The target is a putative acetyltransferase from Mesorhizobium, or possibly one domain of it: MLDLRMLEKNTTVIRPATGKELPDLSVIIATAFETYRGAIPDRALSRYIALSADLDQHKGRGDIMVLESAGKVVGSVVYYPKAGDEGLGLPAGWAGIRTLAVHPSARGRGFGRSLIEYCIERARREGHGTIGLHTAEFMKHAVALYRALSFGRCPQYDLWASDILNIDSASEDILVTAYKRTL

The starting design is a minibinder of 65 residues: MFSEEEEKYIEEMIDFYYYLVLKGSPPSEEVKSIYKKLIKGEEPAKKSIKEFLEVKKRVLEEEKK

Predicted structure:
């Protein structure tokens, strides 16, 4: 007989978020991004957090996936089967990734890697030739992870944050950088 | 498609833009225009890189004053 306690100890699960989980997930996302406080102007970070934690923006277009470890949700990522539905200018035929977040207390355990690997494998399984994302270079751990997973820069899809956030382009703007991976 | 050398300058431009952001002096419209021309292919990459280096030098010299 399989010991359920052993499975719980060694099992992570990536699955769709439930509607009831979304408020708590928004808090996890905000908590994860708050650790970057001081890396960019405060209002720009606050606006970025507000956008990232607004999970309703993905309804009908992106799949909110959570990572469960030992029965507790500790991270998430949003997968777009059609990157064009994301609305940030990536080609429609690509798969897309948004809003990778791992709760600070759960970092250093490979969960961010597991979430991105899930997206890569799903995109390959769905027949995509490319998967893409936007990030910002101040998110050093995420950038390092994407590069380690063979994502590379595609500068032609870079954006200025003032084009997507309500921030002052003269005092608060930052570069939002695009990455892609061939599948 | 950028050469390996050109990609190094793109990374340097990104580093410089974040340097300006951290100082509370985010990129001017001139600096943003140079980057946009480069990545959209509006003019030869060599020209855009030269313009960037000249602007970077000017901005850094202004800081020493």
């Amino acid at each position: 007989m399989l010991d359920l306690r052993m499975l719980e100890k060694n099992t992570t699960v990536i699955r769709p978020a439930t509607g009831k989980e979304l408020p708590d997930l928004s808090v996890i996302i905000a908590t994860a991004f708050e650790t970057y406080r001081g890396a960019i102007p405060d209002r720009a970070l606050s606006r970025y957090i507000a956008l990232s934690a607004d999970l309703d923006q993905h309804k009908g277009r992106g799949d909110i996936m959570v990572l469960e470890s030992a029965g507790k949700v500790v991270g998430s990522v949003v997968y777009y089967p059609k990157a064009g539905d994301e609305g940030l200018g990536l080609p429609a035929g690509w798969a897309g990734i948004r809003t990778l977040a791992v709760h600070p207390s759960a970092r250093g355990r490979g969960f961010g890697r597991s979430l991105i690997e899930y997206c890569i494998e799903r995109a390959r399984r769905e027949g995509h030739g490319t998967i893409g994302l936007h990030t910002a270079e101040f998110m050093k751990h995420a950038v390092a992870l994407y590069r380690a997973l063979s994502f590379g820069r595609c500068p032609q899809y870079d954006l200025w944050a003032s084009d997507i956030l309500n921030i002052d382009s003269a005092s608060e703007d930052i570069l939002v950088t695009a990455y892609k991976r061939t599948l | 498609m950028f050469s390996e050398e050109e990609e190094k300058y793109i990374e340097e431009m990104i580093d410089f833009y974040y340097y300006l952001v951290l100082k509370g002096s985010p990129p001017s419209e001139e600096v943003k225009s140079i980057y946009k021309k480069l990545i959209k292919g509006e003019e030869p990459a060599k020209k855009s890189i030269k313009e960037f280096l000249e602007v970077k030098k000017r901005v850094l010299e202004e800081e020493k004053k």

The site on the target spans a loop carrying A39, I40 and P41, a patch around E137, and a stretch from R153 to T177 that mixes charged residues with the nonpolar surfaces of P155, W160 and L175. The binder meets it mainly with two helices. All structures and binding outcomes here are computational estimates, and none has been measured. Each variant is built on and compared with the parent sequence, meaning the best design so far.

We begin with V21N and Y35F together, and predicted affinity is lower. In the binder's first helix, V21 rests against target I40 and P41. In its second, Y35 hydrogen bonds to target R153 and D158 and lies against L175. Asparagine brings a polar group to a nonpolar contact, and phenylalanine lacks tyrosine's hydroxyl. Either could be costly, but the variant cannot be placed reliably on the target, so its new contacts are unknown.

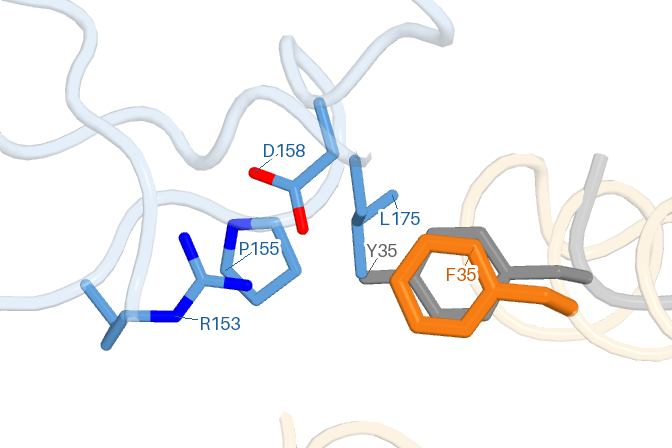
Binder Y35F, with the old side chain in gray, the new one in orange, and target R153, P155, D158 and L175 in blue. The close-ups each come from a single predicted structure, whose polar contacts are dashed; only those that persist from model to model count as bonds in the text.

With Y35K alone, the design is expected to be a weaker binder. Lysine could in principle pair with target D158, but it gives up the ring against L175 and brings positive charge near R153. That reading rests on the old contacts, since the new arrangement is uncertain.

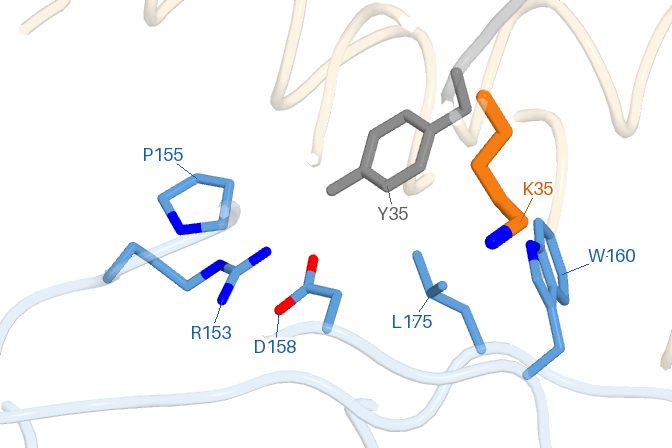
Binder Y35K, laid onto the parent's pose, with target R153, D158, W160 and L175.

Combining E11F and E29H lowers predicted affinity. Binder E11, in the first helix, forms a salt bridge with target R147 while sitting near the like charge of E137. Binder E29, in the second, only grazes target S169. Losing the salt bridge may outweigh any relief from repulsion, but no dependable complex emerges and neither edit is tested alone.

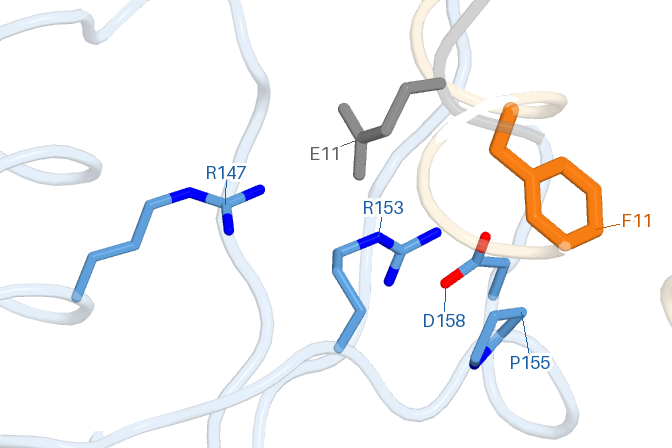
Binder E11F, laid onto the parent's pose, with target R147, R153, P155 and D158.

Next comes I14Y, for which predicted affinity is lower. Binder I14 sits in the first helix against target E137 and L175. The variant has no well-defined placement, and a plausible reason is that tyrosine's long ring does not fit where the compact isoleucine does.

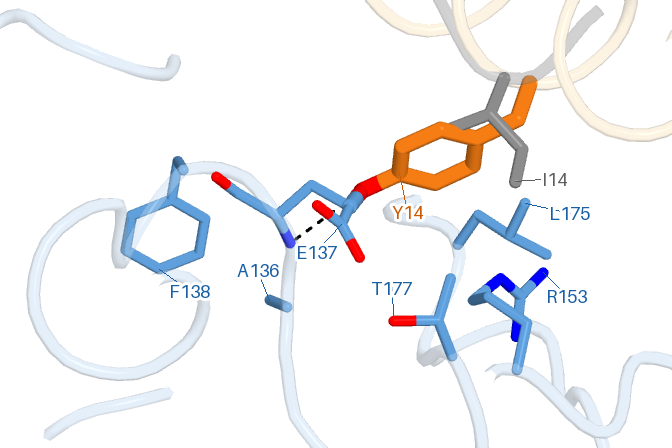
Binder I14Y among target E137, F138, L175 and T177.

I14H, at the same position, is also expected to give a weaker binder. Histidine is smaller than tyrosine, but it too is flat and carries polar atoms. Its contacts are unresolved, though the two results suggest that the surface by target L175 prefers an aliphatic partner.

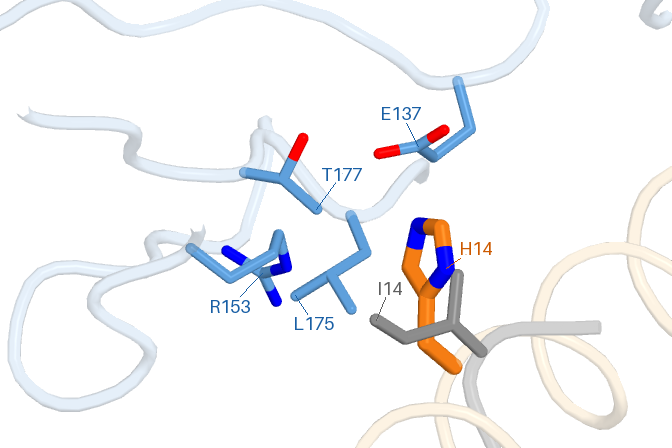
Binder I14H beside target E137, R153, L175 and T177.

Now take Y35F by itself: predicted affinity is lower. The edit removes only the hydroxyl that bonds to target R153 and D158, yet the binder no longer takes up a convincing position. The ring alone appears insufficient, which points to those hydrogen bonds as an anchor.

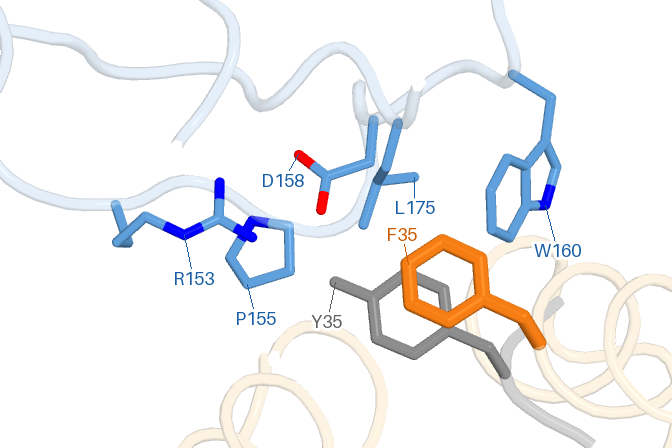
Binder Y35F with target R153, D158, W160 and L175.

The variant carrying V21Y and Y35L is expected to be a weaker binder. Leucine at binder position 35 cannot hydrogen bond to target R153 and D158, while tyrosine at position 21 may crowd target I40 and P41. Both are inferences from the parent's contacts, and we cannot divide the loss between them.

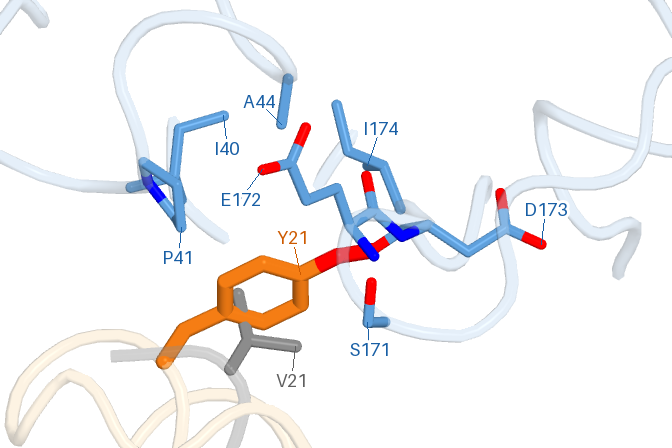
Binder V21Y near target I40, P41, D173 and I174.

Predicted affinity is lower for Y18H. From the first helix, binder Y18 hydrogen bonds to the target backbone at E137 and L175 and presses against E137 and F138. Histidine can form hydrogen bonds too, but may be too short to reach these partners. The model leaves its placement unsettled.

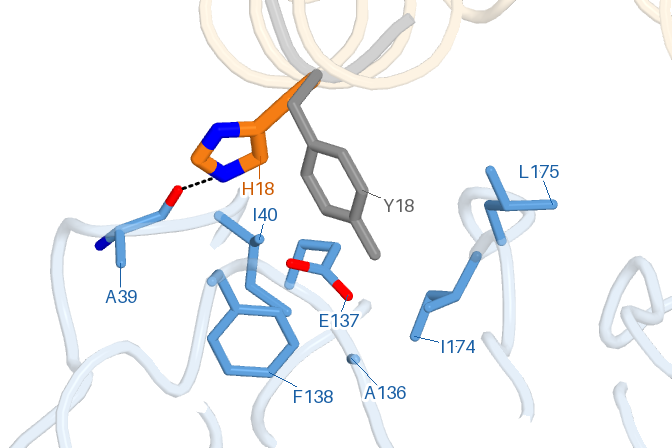
Binder Y18H among target I40, E137, F138 and L175.

Together, I14L and V21L are expected to make a weaker binder. Both preserve nonpolar character, but the first changes the branching against target E137 and L175, and the second adds bulk against target I40 and P41. Shape probably matters at one or both positions, though there is no trustworthy structure to show how.

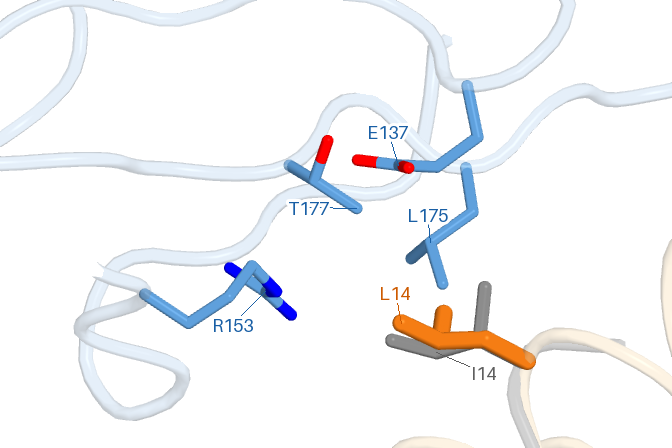
Binder I14L beside target E137, R153, L175 and T177.

When K32L is paired with Y35F, predicted affinity is lower. Binder K32, in the second helix, lies along target W160, forms a salt bridge with D173 and hydrogen bonds to the backbone of S169. Leucine can make neither polar interaction. However, the new contacts are uncertain and Y35F is already unfavorable alone, so the effect of K32L remains open.

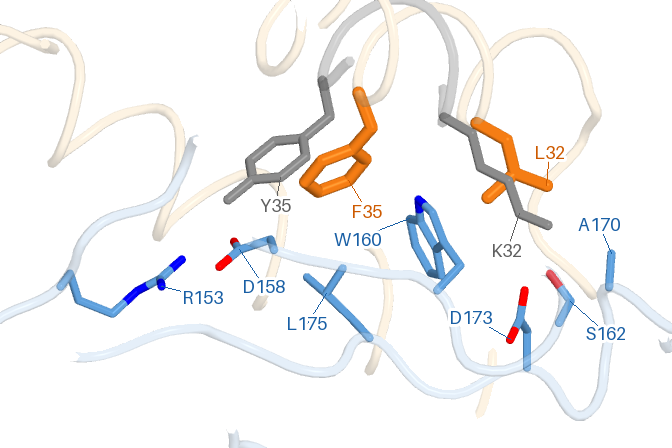
Binder Y35F and K32L with target R153, D158, W160 and D173.

I39K is expected to yield a weaker binder. Binder I39, also in the second helix, touches the nonpolar ring of target P155. The variant finds no clear binding position, perhaps because a flexible, charged lysine covers that ring poorly.

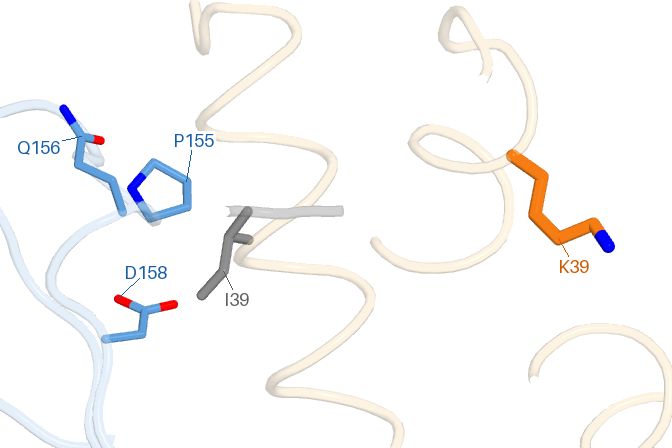
Binder I39K, laid onto the parent's pose, with target P155, Q156 and D158.

With Y35A, predicted affinity is lower. Alanine removes both the hydroxyl that engages target R153 and D158 and the ring that meets L175. The modelled complex is unreliable, but a lone methyl group presumably replaces neither.

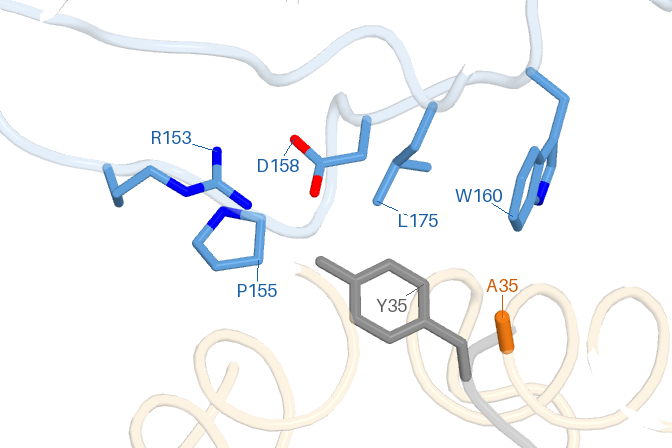
Binder Y35A facing target R153, D158, W160 and L175.

The Y35H variant is likewise expected to be a weaker binder. Histidine offers a ring and polar atoms, yet gives no secure fit. Reaching target R153 and D158 may take the length and geometry of tyrosine, an explanation consistent with every replacement tried here.

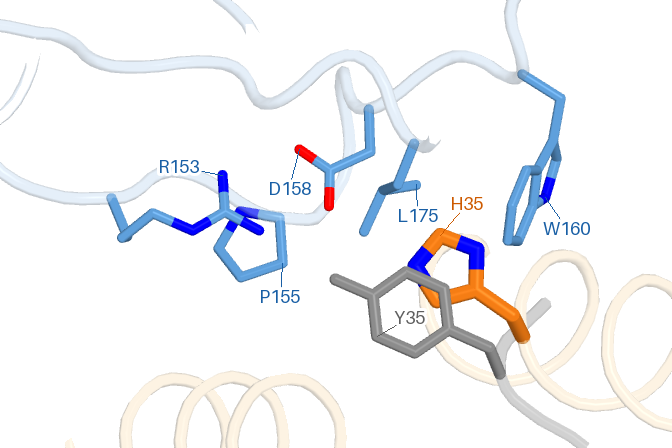
Binder Y35H facing target R153, D158, W160 and L175.

For Y18L, predicted affinity is lower, so the starting design remains the parent sequence. Leucine keeps some nonpolar bulk, but its side chain cannot bond to the target backbone at E137 or L175. Its position is uncertain, though as with histidine, the loss of a long-reaching hydroxyl is a likely cause.

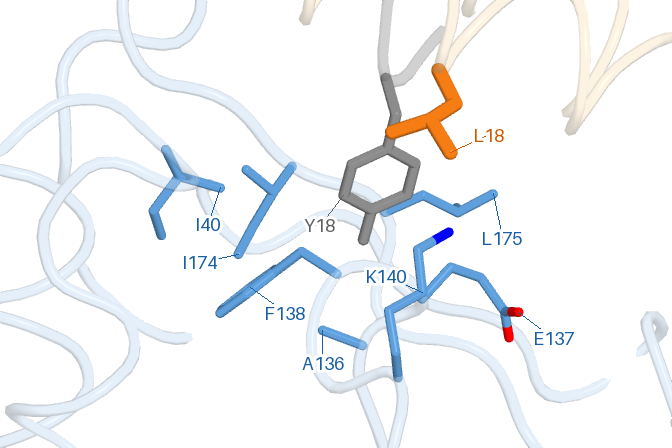
Binder Y18L among target I40, E137, F138 and L175.

With V21A, the design is expected to be a much stronger binder, and it becomes the parent sequence. Where valine touches target I40 and P41, alanine touches only P41. Elsewhere, binder L22 gains contact with target I40, binder E29 with target A170, and binder K36 with target W160. In exchange, binder Y18 leaves target F138, binder P26 leaves target S171, and binder K40 loses its hydrogen bond to the backbone of target Q156. The smaller side chain may let the whole binder settle more comfortably. The earlier asparagine, tyrosine and leucine variants fit that idea, although each carries a second edit.

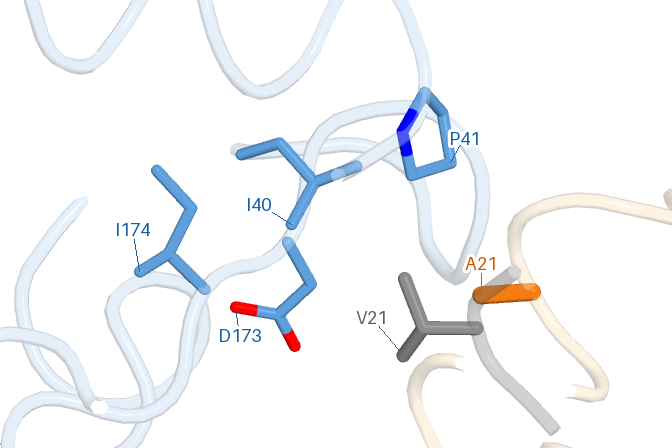
Binder V21A near target I40, P41, D173 and I174.

Add M1S and P27Y, and predicted affinity is higher, so both join V21A in the parent sequence. Binder position 1 lies in the terminal loop and position 27 in the second helix. Although binder P27 touches target W160 in the starting design, neither position has a persistent target contact just before or after these edits. Binder Y18 gains a contact with target I174, but the contacts do not really explain the improvement, and neither edit can be credited alone.

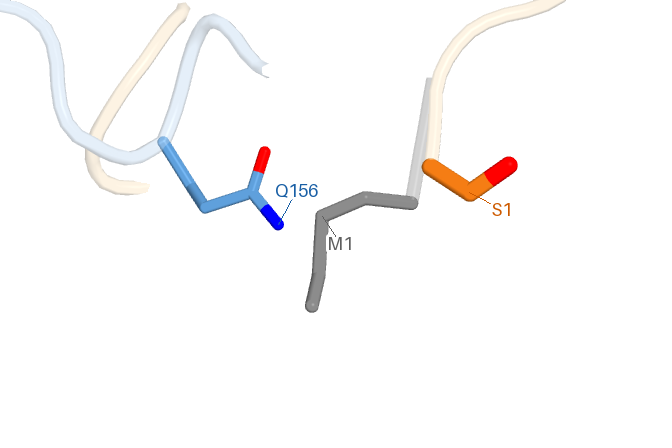
Binder M1S with target Q156.

E7L is expected to give a stronger binder, and it is carried forward. Binder E7, in the first helix, only brushes target R153, whereas leucine settles against target P155. It probably extends the nonpolar cluster that binder F2, I10 and I39 form around that proline, at the cost of a charge that seems to contribute little.

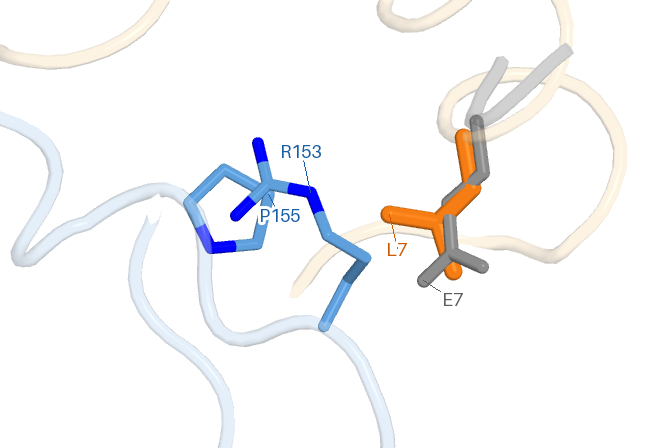
Binder E7L beside target R153 and P155.

The best design overall carries M1S, E7L, V21A and P27Y. Its interface is modelled with confidence, and its predicted affinity is much higher than that of the starting design. Here is its sequence: SFSEEELKYIEEMIDFYYYLALKGSPYSEEVKSIYKKLIKGEEPAKKSIKEFLEVKKRVLEEEKK

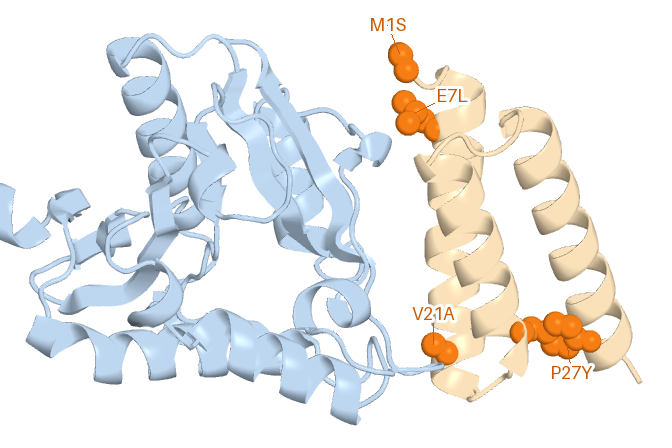
The whole final complex, with the target in pale blue, the binder in pale orange, and the side chains changed by M1S, E7L, V21A and P27Y as orange spheres.

So what does this target want from a binder? The predictions favor two tyrosines: binder Y35, hydrogen bonded to target R153 and D158, and binder Y18, bonded to the backbone of target L175. They favor isoleucine at binder position 14 against target E137 and L175, and nonpolar side chains at binder positions 7 and 39 around target P155. The largest predicted gain comes from a small alanine at binder position 21 against target P41, with binder L22 covering the same loop.

Charged pairs complete the modelled interface, with binder E11, D15, K32 and K36 meeting target R147, K140, D173 and D163 respectively, though no variant isolates their value. The predictions argue against replacing either tyrosine, even with phenylalanine at position 35, and against a polar ring at 14, lysine at 39, and probably extra bulk at 21.